Maturing a nanobody against a putative quinol monooxygenase, one mutant at a time

An arginine stood out at this site. It sat on a strand of the target, directly after a glutamate and close to a valine, so a binder had to handle positive charge, negative charge and a greasy surface within a few residues. The target was a putative quinol monooxygenase from Exiguobacterium, and the binder was a nanobody. Structures and binding outcomes alike were computed here, never measured.

Target sequence: MKMYALIGKLVTRSGNRDKLVSILSEAAKEVGGIAGCEAYRVHVSLDEPDTVFVYEVWKSEETHQASLTIPEVKAYIDQARPILENVERIATLELRS
Starting nanobody: DVQLVESGGGLVHPGGSLRLSCAASGRTSRIDSTGWFRQAPGKDREFVAAITRLFRLTYYADSVQGRFTISRDNDKNSVYLQMNSLKPEDTAVYYCAASRRESLNVPVEDYDYWGRGTQVTVSS

In silico complex, binder last:
């Protein structure tokens, strides 16, 4: 079984970093309870203002894709959208140890 | 792999509207940004608009801002370009392109997949 991980970078509109952290921290509580989610960690950048990173680990790519259809997951995406300037998927990863 | 198929091109009078569609098939779970580009004869390929998959953030070239709207339907793996107030200078072959990177700042050379294009002609 190959665990699937990803790192996302989210850049907020100026001054909205802590609001995004609040949205994503609530999401982490619900996503962490979803079957197949092994980790969901929210980080602020120490180097770039208004920048947040999310590290996620899932049992498979399929379980991650399925989570995106869950209404609670869609709700946090909709809450974050107005305060985001840009997003980027930094990496998709396969756990080896 | 991924296949992209554009549709909705055609001939239209200035001031008219067209809606382009880009249907993706194959391994679409790894497509995280979709863009529209266009190329007129004798000119370089030009960026038109882009949309990210998850957050649906959008970005437009200055020449189309306010006239064109990009959108996506993730259930249909499709991206659309609504083109209003069309001008003769919008005449081009329009290409749908997709990247495995979720970003509005994907350079043209980092788009991994390209459609074959659909002709848009705006003439009086």
């Amino acid at each position: 079984m190959k665990m699937y991980a990803l790192i996302g970078k989210l850049v907020t509109r100026s001054g909205n970093r802590d609001k995004l952290v609040s949205i994503l921290s609530e999401a982490a509580k619900e996503v962490g309870g979803i079957a197949g989610c092994e980790a969901y960690r929210v980080h602020v950048s120490l180097d770039e203002p208004d920048t947040v990173f999310v590290y996620e680990v899932w049992k498979s790519e399929e379980t991650h894709q399925a989570s995106l259809t869950i209404p609670e997951v869609k709700a946090y995406i909709d809450q974050a959208r107005p305060i985001l300037e840009n997003v980027e998927r930094i990496a998709t990863l396969e756990l080896r140890s | 792999d991924v296949q992209l198929v554009e549709s909705g091109g055609g001939l239209v009078h200035p001031g008219g509207s067209l809606r382009l569609s880009c249907a993706a098939s194959g391994r679409t779970s790894r497509i995280d940004s979709t863009g529209w580009f266009r190329q007129a004869p004798g000119k370089d390929r030009e960026f038109v608009a882009a949309i990210t998959r998850l957050f649906r953030l959008t970005y437009y070239a200055d020449s189309v801002q306010g006239r064109f709207t990009i959108s996506r339907d993730n259930d249909k793996n499709s991206v659309y370009l609504q083109m209003n107030s069309l001008k003769p200078e919008d005449t081009a072959v329009y290409y749908c392109a997709a990247s495995r990177r979720e970003s509005l700042n994907v350079p043209v050379e980092d788009y991994d997949y390209w459609g074959r294009g659909t002709q848009v002609t705006v003439s009086s």

Residues were numbered sequentially along each chain. The arginine was the target's R89, and its neighbours were E88 and V87. In the starting model, the binder's D32 in CDR1 formed a salt bridge with R89. From CDR2, F55 filled a greasy pocket lined by the target's L10, I77, A80, L84 and V87, while L54 and L57 lay against greasy residues on either side. CDR3 ran along the target's strand, where E102 and L104 made backbone hydrogen bonds. Each mutant below was built on the running best, which at first was this starting design.

1. The first mutant paired two mutations, F55L in CDR2 and E102G in CDR3. F55 sat in the greasy pocket, and its backbone hydrogen-bonded to the target's R81. E102 touched V87 and shared backbone hydrogen bonds with E88 and R89. After F55L and E102G, the binder was predicted to hold on to the target far more loosely than the running best did, so the starting design was kept. The model could not place either new side chain reliably. Leucine lacks phenylalanine's aromatic ring, which may have mattered, but this pair could not show which mutation did the harm.

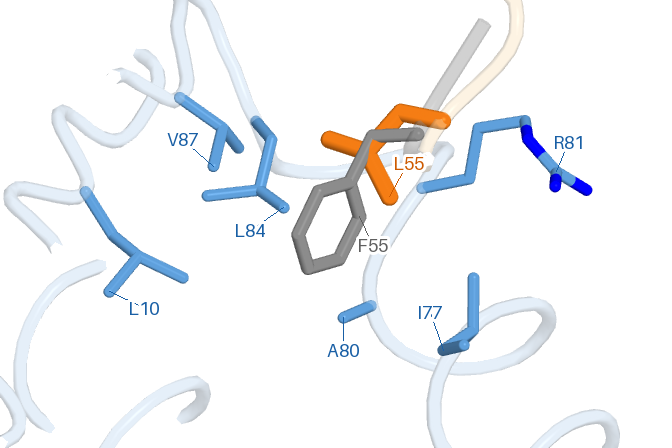
Close-up of F55L, with the old side chain in gray, the new one in orange and the target's L10, I77, A80, R81, L84 and V87 in blue. Each close-up shows one of several predicted models, with close polar atoms joined by dashes; a bond that most other predictions lack is treated as absent in the text.

2. T52N changed a CDR2 threonine that rested against the target's V87. Put simply, T52N was predicted to make this binder stick to the target less tightly, and the starting design stayed in place. Where N52 would sit was left unresolved. Asparagine is more polar than threonine, which probably suited a valine neighbour less well.

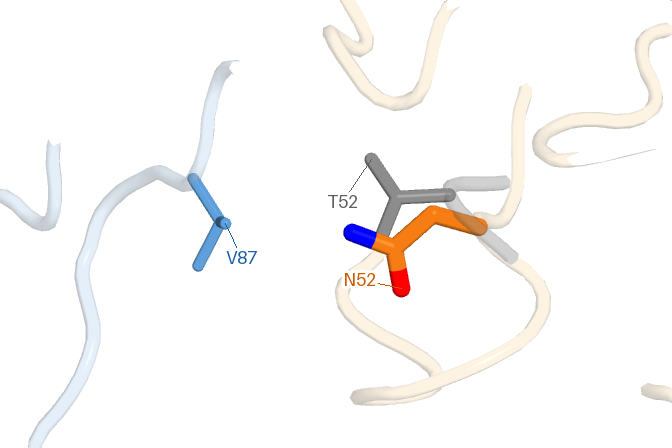
Close-up of T52N, with the target's V87.

3. F55L was then made alone, with E102 left intact. The phenylalanine it replaced had the same contacts as before: the pocket of L10, I77, A80, L84 and V87, plus a backbone hydrogen bond to R81. Regarding the target, the F55L variant was predicted to be a far worse binder than the running best, and it was set aside. L55 had no dependable position in the model. The mutation was enough on its own for a large predicted loss, plausibly because the pocket favoured an aromatic ring. The effect of E102G remained unknown.

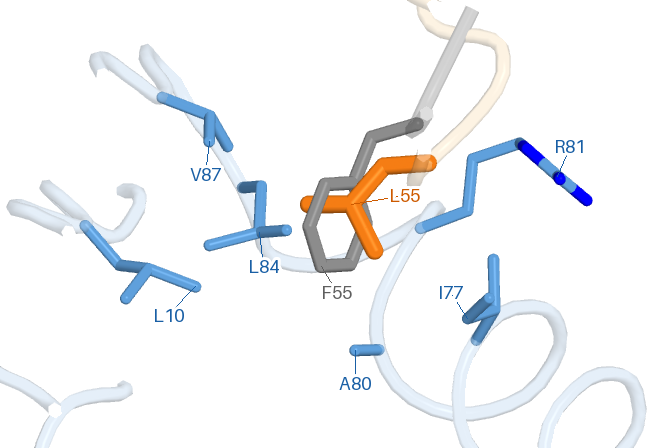
Close-up of F55L made alone, with the target's L10, I77, A80, R81, L84 and V87.

4. L57R replaced a CDR2 leucine that packed against the target's L84, N86 and V87. After L57R, the binder was predicted to hold on to the target far more loosely than the running best did, so L57 was retained. No trustworthy contacts could be read for R57. The likely reason is that a charged side chain was a poor replacement for a greasy one beside L84 and V87.

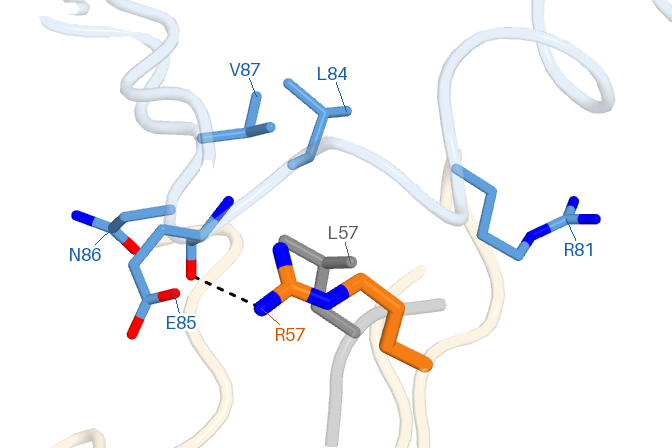
Close-up of L57R, with the target's R81, L84, E85, N86 and V87.

5. E102L returned to the CDR3 glutamate that touched V87 and bonded through its backbone to E88 and R89. Put simply, E102L was predicted to make this binder stick to the target more tightly, and it became the new running best. L102 packed against V87, E88 and R89 and kept the backbone hydrogen bond with R89, though the one with E88 was no longer seen. Elsewhere, the binder's S29 lost its contact with the target's Q65. Trading a negative charge for a greasy side chain probably suited V87 and removed a like charge from beside E88.

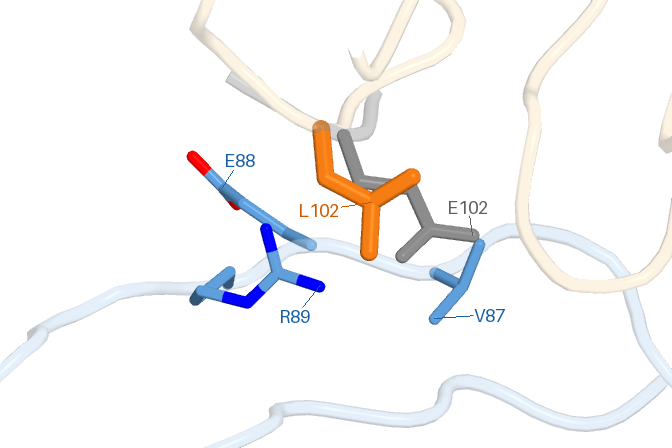
Close-up of E102L, with the target's V87, E88 and R89.

6. L102W put a much larger aromatic side chain where L102 touched V87, E88 and R89. Regarding the target, the L102W variant was predicted to be a far worse binder than the running best, and leucine was kept. The model gave no firm placement for W102. Tryptophan's bulk may have been too much for this position.

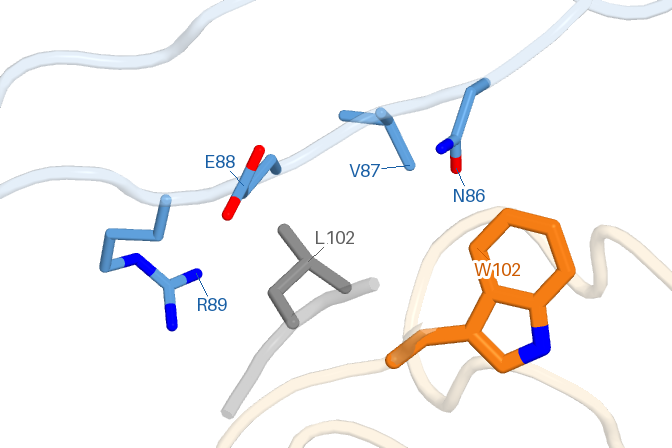
Close-up of L102W, laid onto the earlier design's pose, with the target's N86, V87, E88 and R89.

7. L102H tested a polar ring at the same position, again in place of the leucine against V87, E88 and R89. After L102H, the binder was predicted to hold on to the target far more loosely than the running best did, so L102 stayed. H102 could not be positioned with confidence. Histidine is more polar than leucine and so probably a weaker partner for V87, though that alone may not explain so large a drop.

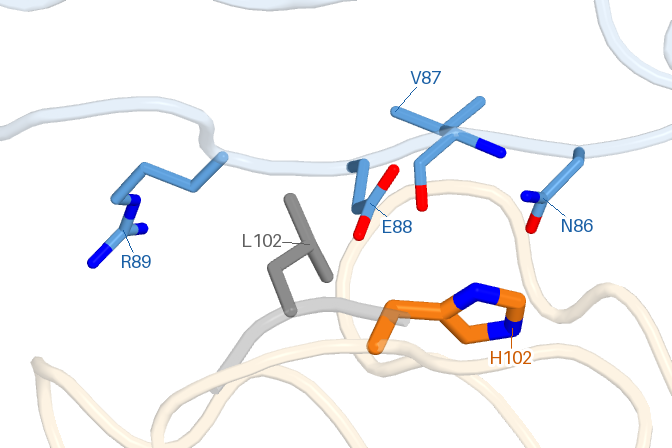
Close-up of L102H, with the target's N86, V87, E88 and R89.

8. This mutant joined L102V to L104F, both in CDR3. L102 had the contacts just described, while L104 packed against the target's N86 and hydrogen-bonded to it through its backbone. Put simply, L102V and L104F together were predicted to make this binder stick to the target far less tightly, and neither was carried forward. Neither new residue had a settled position. Either mutation, or both, could have been responsible.

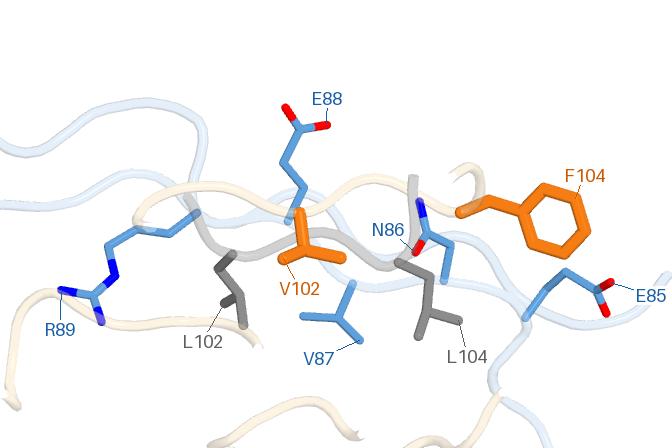
Close-up of L102V and L104F, with the target's E85, N86, V87, E88 and R89.

9. L102Y placed a tyrosine where L102 packed against V87, E88 and R89. Regarding the target, the L102Y variant was predicted to be a worse binder than the running best, and L102 was kept once more. The contacts of Y102 remained uncertain. Tyrosine is both larger and more polar than leucine, and either property may have counted against it.

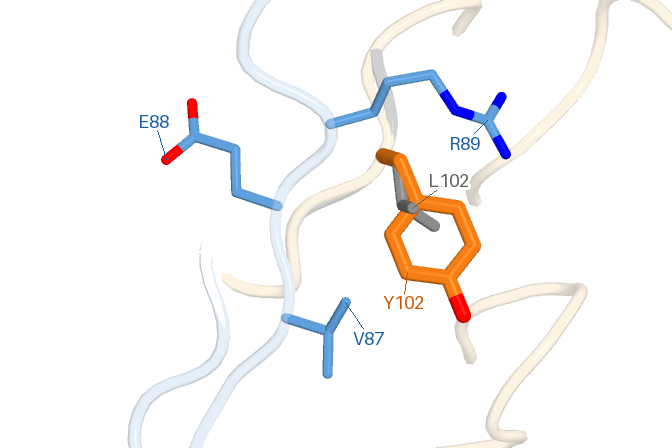
Close-up of L102Y, with the target's V87, E88 and R89.

10. L57G removed the side chain that packed against L84, N86 and V87. After L57G, the binder was predicted to hold on to the target far more loosely than the running best did, and L57 stayed. The modelled position of G57 was not reliable. Glycine has no side chain to cover the greasy residues, which is the simplest explanation.

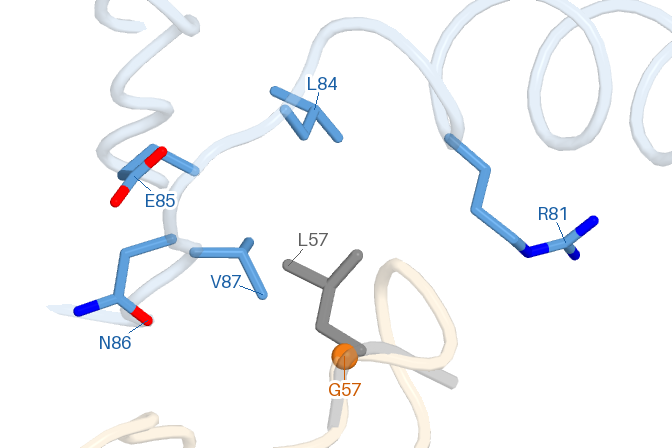
Close-up of L57G, laid onto the earlier design's pose, with the target's R81, L84, E85, N86 and V87.

11. L102Y was combined with L104P. L102 touched V87, E88 and R89, and L104 met N86 through both its side chain and a backbone hydrogen bond. Put simply, L102Y and L104P together were predicted to make this binder stick to the target far less tightly, and the running best was unchanged. Neither replacement could be placed clearly. L102Y alone had brought a smaller predicted loss, which hints that L104P added harm, but L104P was never tested alone.

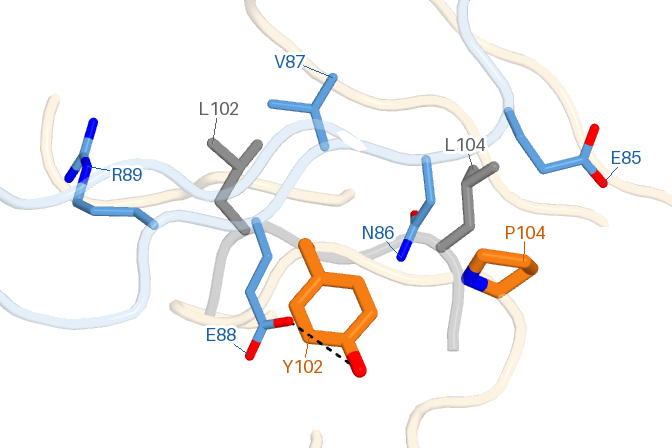
Close-up of L102Y and L104P, with the target's E85, N86, V87, E88 and R89.

12. L102W was paired with S103I. L102 had its usual contacts with V87, E88 and R89, while S103 only grazed N86, V87 and E88. Regarding the target, the variant with L102W and S103I was predicted to be a far worse binder than the running best, and both mutations were dropped. The model left the two new side chains unresolved. L102W had already brought a large predicted loss alone, so nothing could be concluded about S103I.

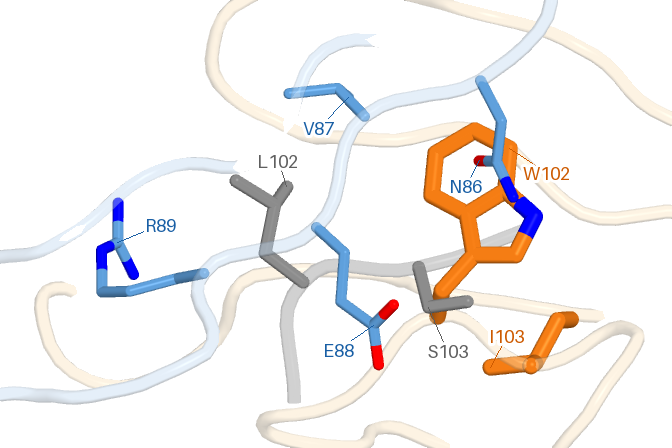
Close-up of L102W and S103I, laid onto the earlier design's pose, with the target's N86, V87, E88 and R89.

13. D32E changed the CDR1 aspartate that formed a salt bridge with the target's R89. After D32E, the binder was predicted to hold on to the target more tightly than the running best did, so E32 was carried forward. The salt bridge with R89 was still there. Glutamate has the same charge on a slightly longer side chain, which may have suited R89, but the contacts themselves did not explain the gain.

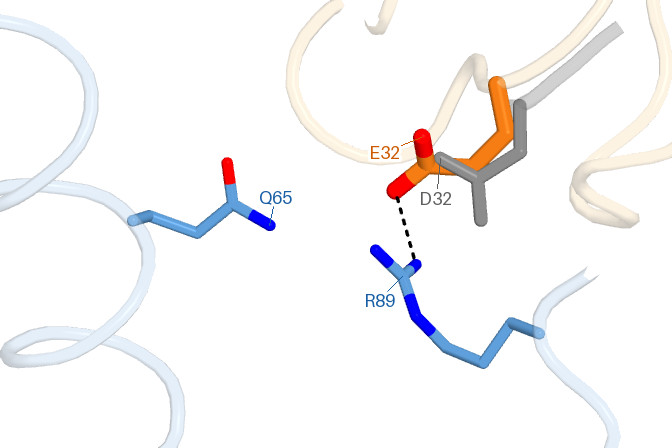
Close-up of D32E, with the target's Q65 and R89.

14. F55I was combined with L102A. F55 filled the pocket and bonded through its backbone to R81, while L102 now packed against V87 and R89 and kept its backbone hydrogen bond with R89. Put simply, F55I and L102A together were predicted to make this binder stick to the target far less tightly, and both were rejected. Neither new residue had a dependable pose. Isoleucine, like leucine, lacks an aromatic ring, which may have contributed, but the share due to L102A was not separated.

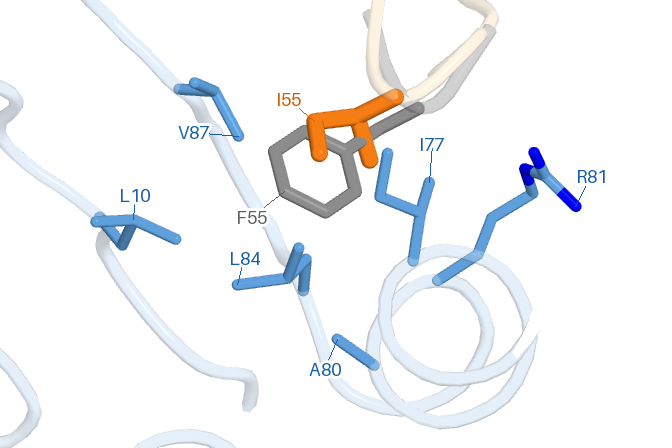
Close-up of F55I, with the target's L10, I77, A80, R81, L84 and V87.

15. R53K and R56E changed two CDR2 arginines together. R53 hydrogen-bonded to the target's Q65, while R56 sat near R81, a residue of like charge. Regarding the target, the variant with R53K and R56E was predicted to be a better binder than the running best, and both mutations were kept. K53 had no lasting contact, E56 lightly touched R81, and the binder's T52 packed against V87. Replacing a positive charge near R81 with a negative one probably helped, though the pair did not isolate either mutation.

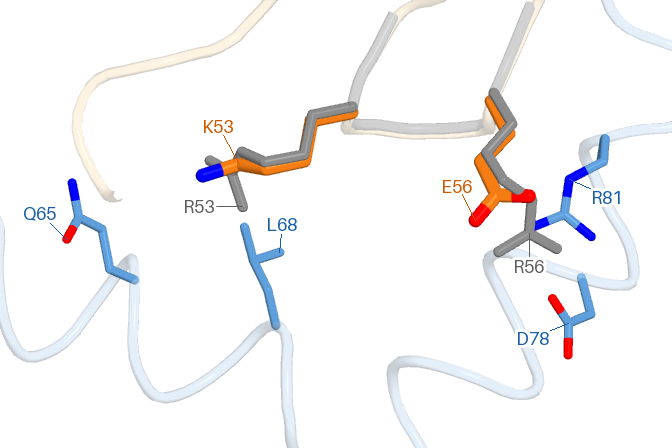
Close-up of R56E and R53K, with the target's Q65, L68, D78 and R81.

16. P107K altered a CDR3 proline that had no lasting contact with the target. After P107K, the binder was predicted to hold on to the target more loosely than the running best did, so P107 was retained. K107 made no lasting contact either. Elsewhere, the binder's R101 lost its salt bridge with the target's E88, and L104 no longer packed against N86. Those losses fit the weaker prediction, but the contacts did not show how P107K caused them.

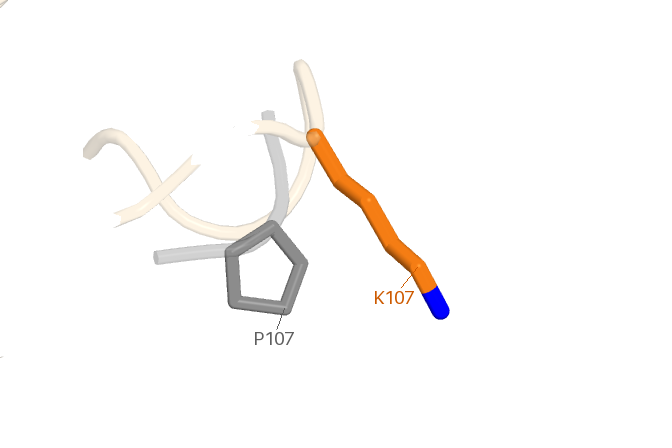
Close-up of P107K, with no target residue close enough to be drawn.

17. T34S made a small change in CDR1, at a threonine without steady target contact. Put simply, T34S was predicted to make this binder stick to the target just as before, and the running best kept T34. S34 made no steady contact either. The two side chains are similar in size and polarity, which fits the lack of any clear effect.

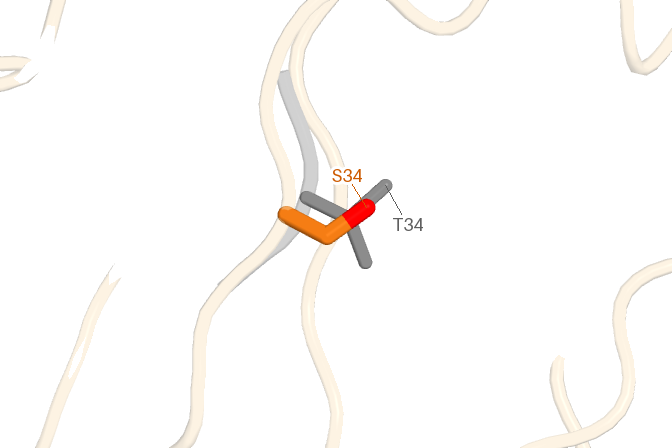
Close-up of T34S, with no target residue close enough to be drawn.

18. L102S replaced the leucine packed against V87 and R89 with a small polar residue. Regarding the target, the L102S variant was predicted to be a worse binder than the running best, and L102 stayed. S102 touched E88 and R89 but not V87. S29 gained a hydrogen bond to E61, K53 gained one to Q65, and E32 packed against R89. In exchange, L54 lost I77, F55 lost V87, and R101 lost its salt bridge with E88. Serine was probably too small and polar to replace leucine's greasy contact with V87.

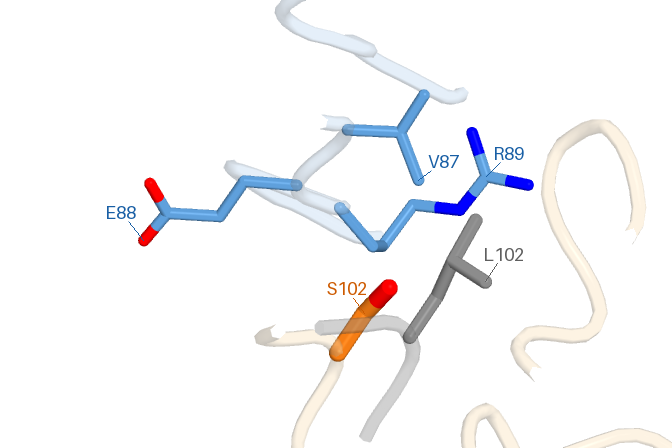
Close-up of L102S, with the target's V87, E88 and R89.

19. L54D put a negative charge in CDR2 where L54 packed against the target's I77. After L54D, the binder was predicted to hold on to the target far more loosely than the running best did, so L54 was kept. D54 formed a salt bridge with R89, L57 touched R81, and S103 and the backbone of L104 hydrogen-bonded to E88 and N86 respectively. The contact with I77 was gone, as was the salt bridge between R101 and E88. The new polar contacts apparently did not make up for losing a greasy side chain beside I77.

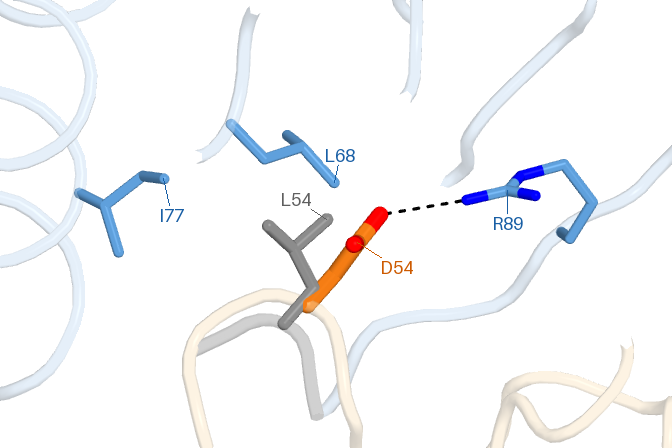
Close-up of L54D, with the target's L68, I77 and R89.

The overall best was therefore the mutant carrying D32E, R53K, R56E and E102L. It was predicted to bind far more tightly than the starting design, although its modelled interface was only moderately certain.

Best design: DVQLVESGGGLVHPGGSLRLSCAASGRTSRIESTGWFRQAPGKDREFVAAITKLFELTYYADSVQGRFTISRDNDKNSVYLQMNSLKPEDTAVYYCAASRRLSLNVPVEDYDYWGRGTQVTVSS

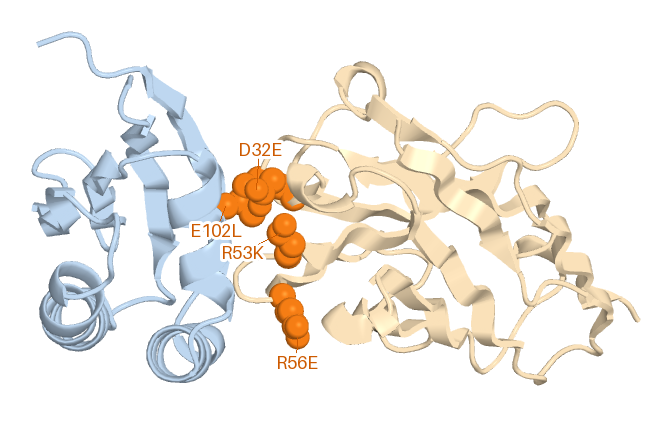
The whole final complex, with the target in pale blue, the binder in pale orange and the side chains that differ from the start as orange spheres.

What this target wants from a binder, as far as the predictions go, is a greasy core framed by well-matched charges. They favor phenylalanine at 55, in the pocket of L10, I77, A80, L84 and V87; leucine was much poorer alone, and isoleucine failed in a pair. They favor leucine at 57, where both arginine and glycine were costly, and leucine at 54, where aspartate was costly despite a new salt bridge. Threonine at 52 was preferred to asparagine beside V87.

At 102, leucine was the best choice tried. Glutamate, serine, tyrosine, histidine and tryptophan all did worse there, while glycine, valine and alanine were tested only alongside other mutations. Leucine at 104 is a cautious choice, because both of its replacements came in pairs.

For charge, the predictions favor an acid at 32 facing R89, with glutamate ahead of aspartate. Glutamate at 56 near R81 looks sensible, but its benefit was never separated from that of lysine at 53. R101 is worth keeping for its salt bridge with E88, although it was never mutated itself. Above all, they advise against placing charge in the greasy core, and against assuming that a new salt bridge will pay for lost greasy contact.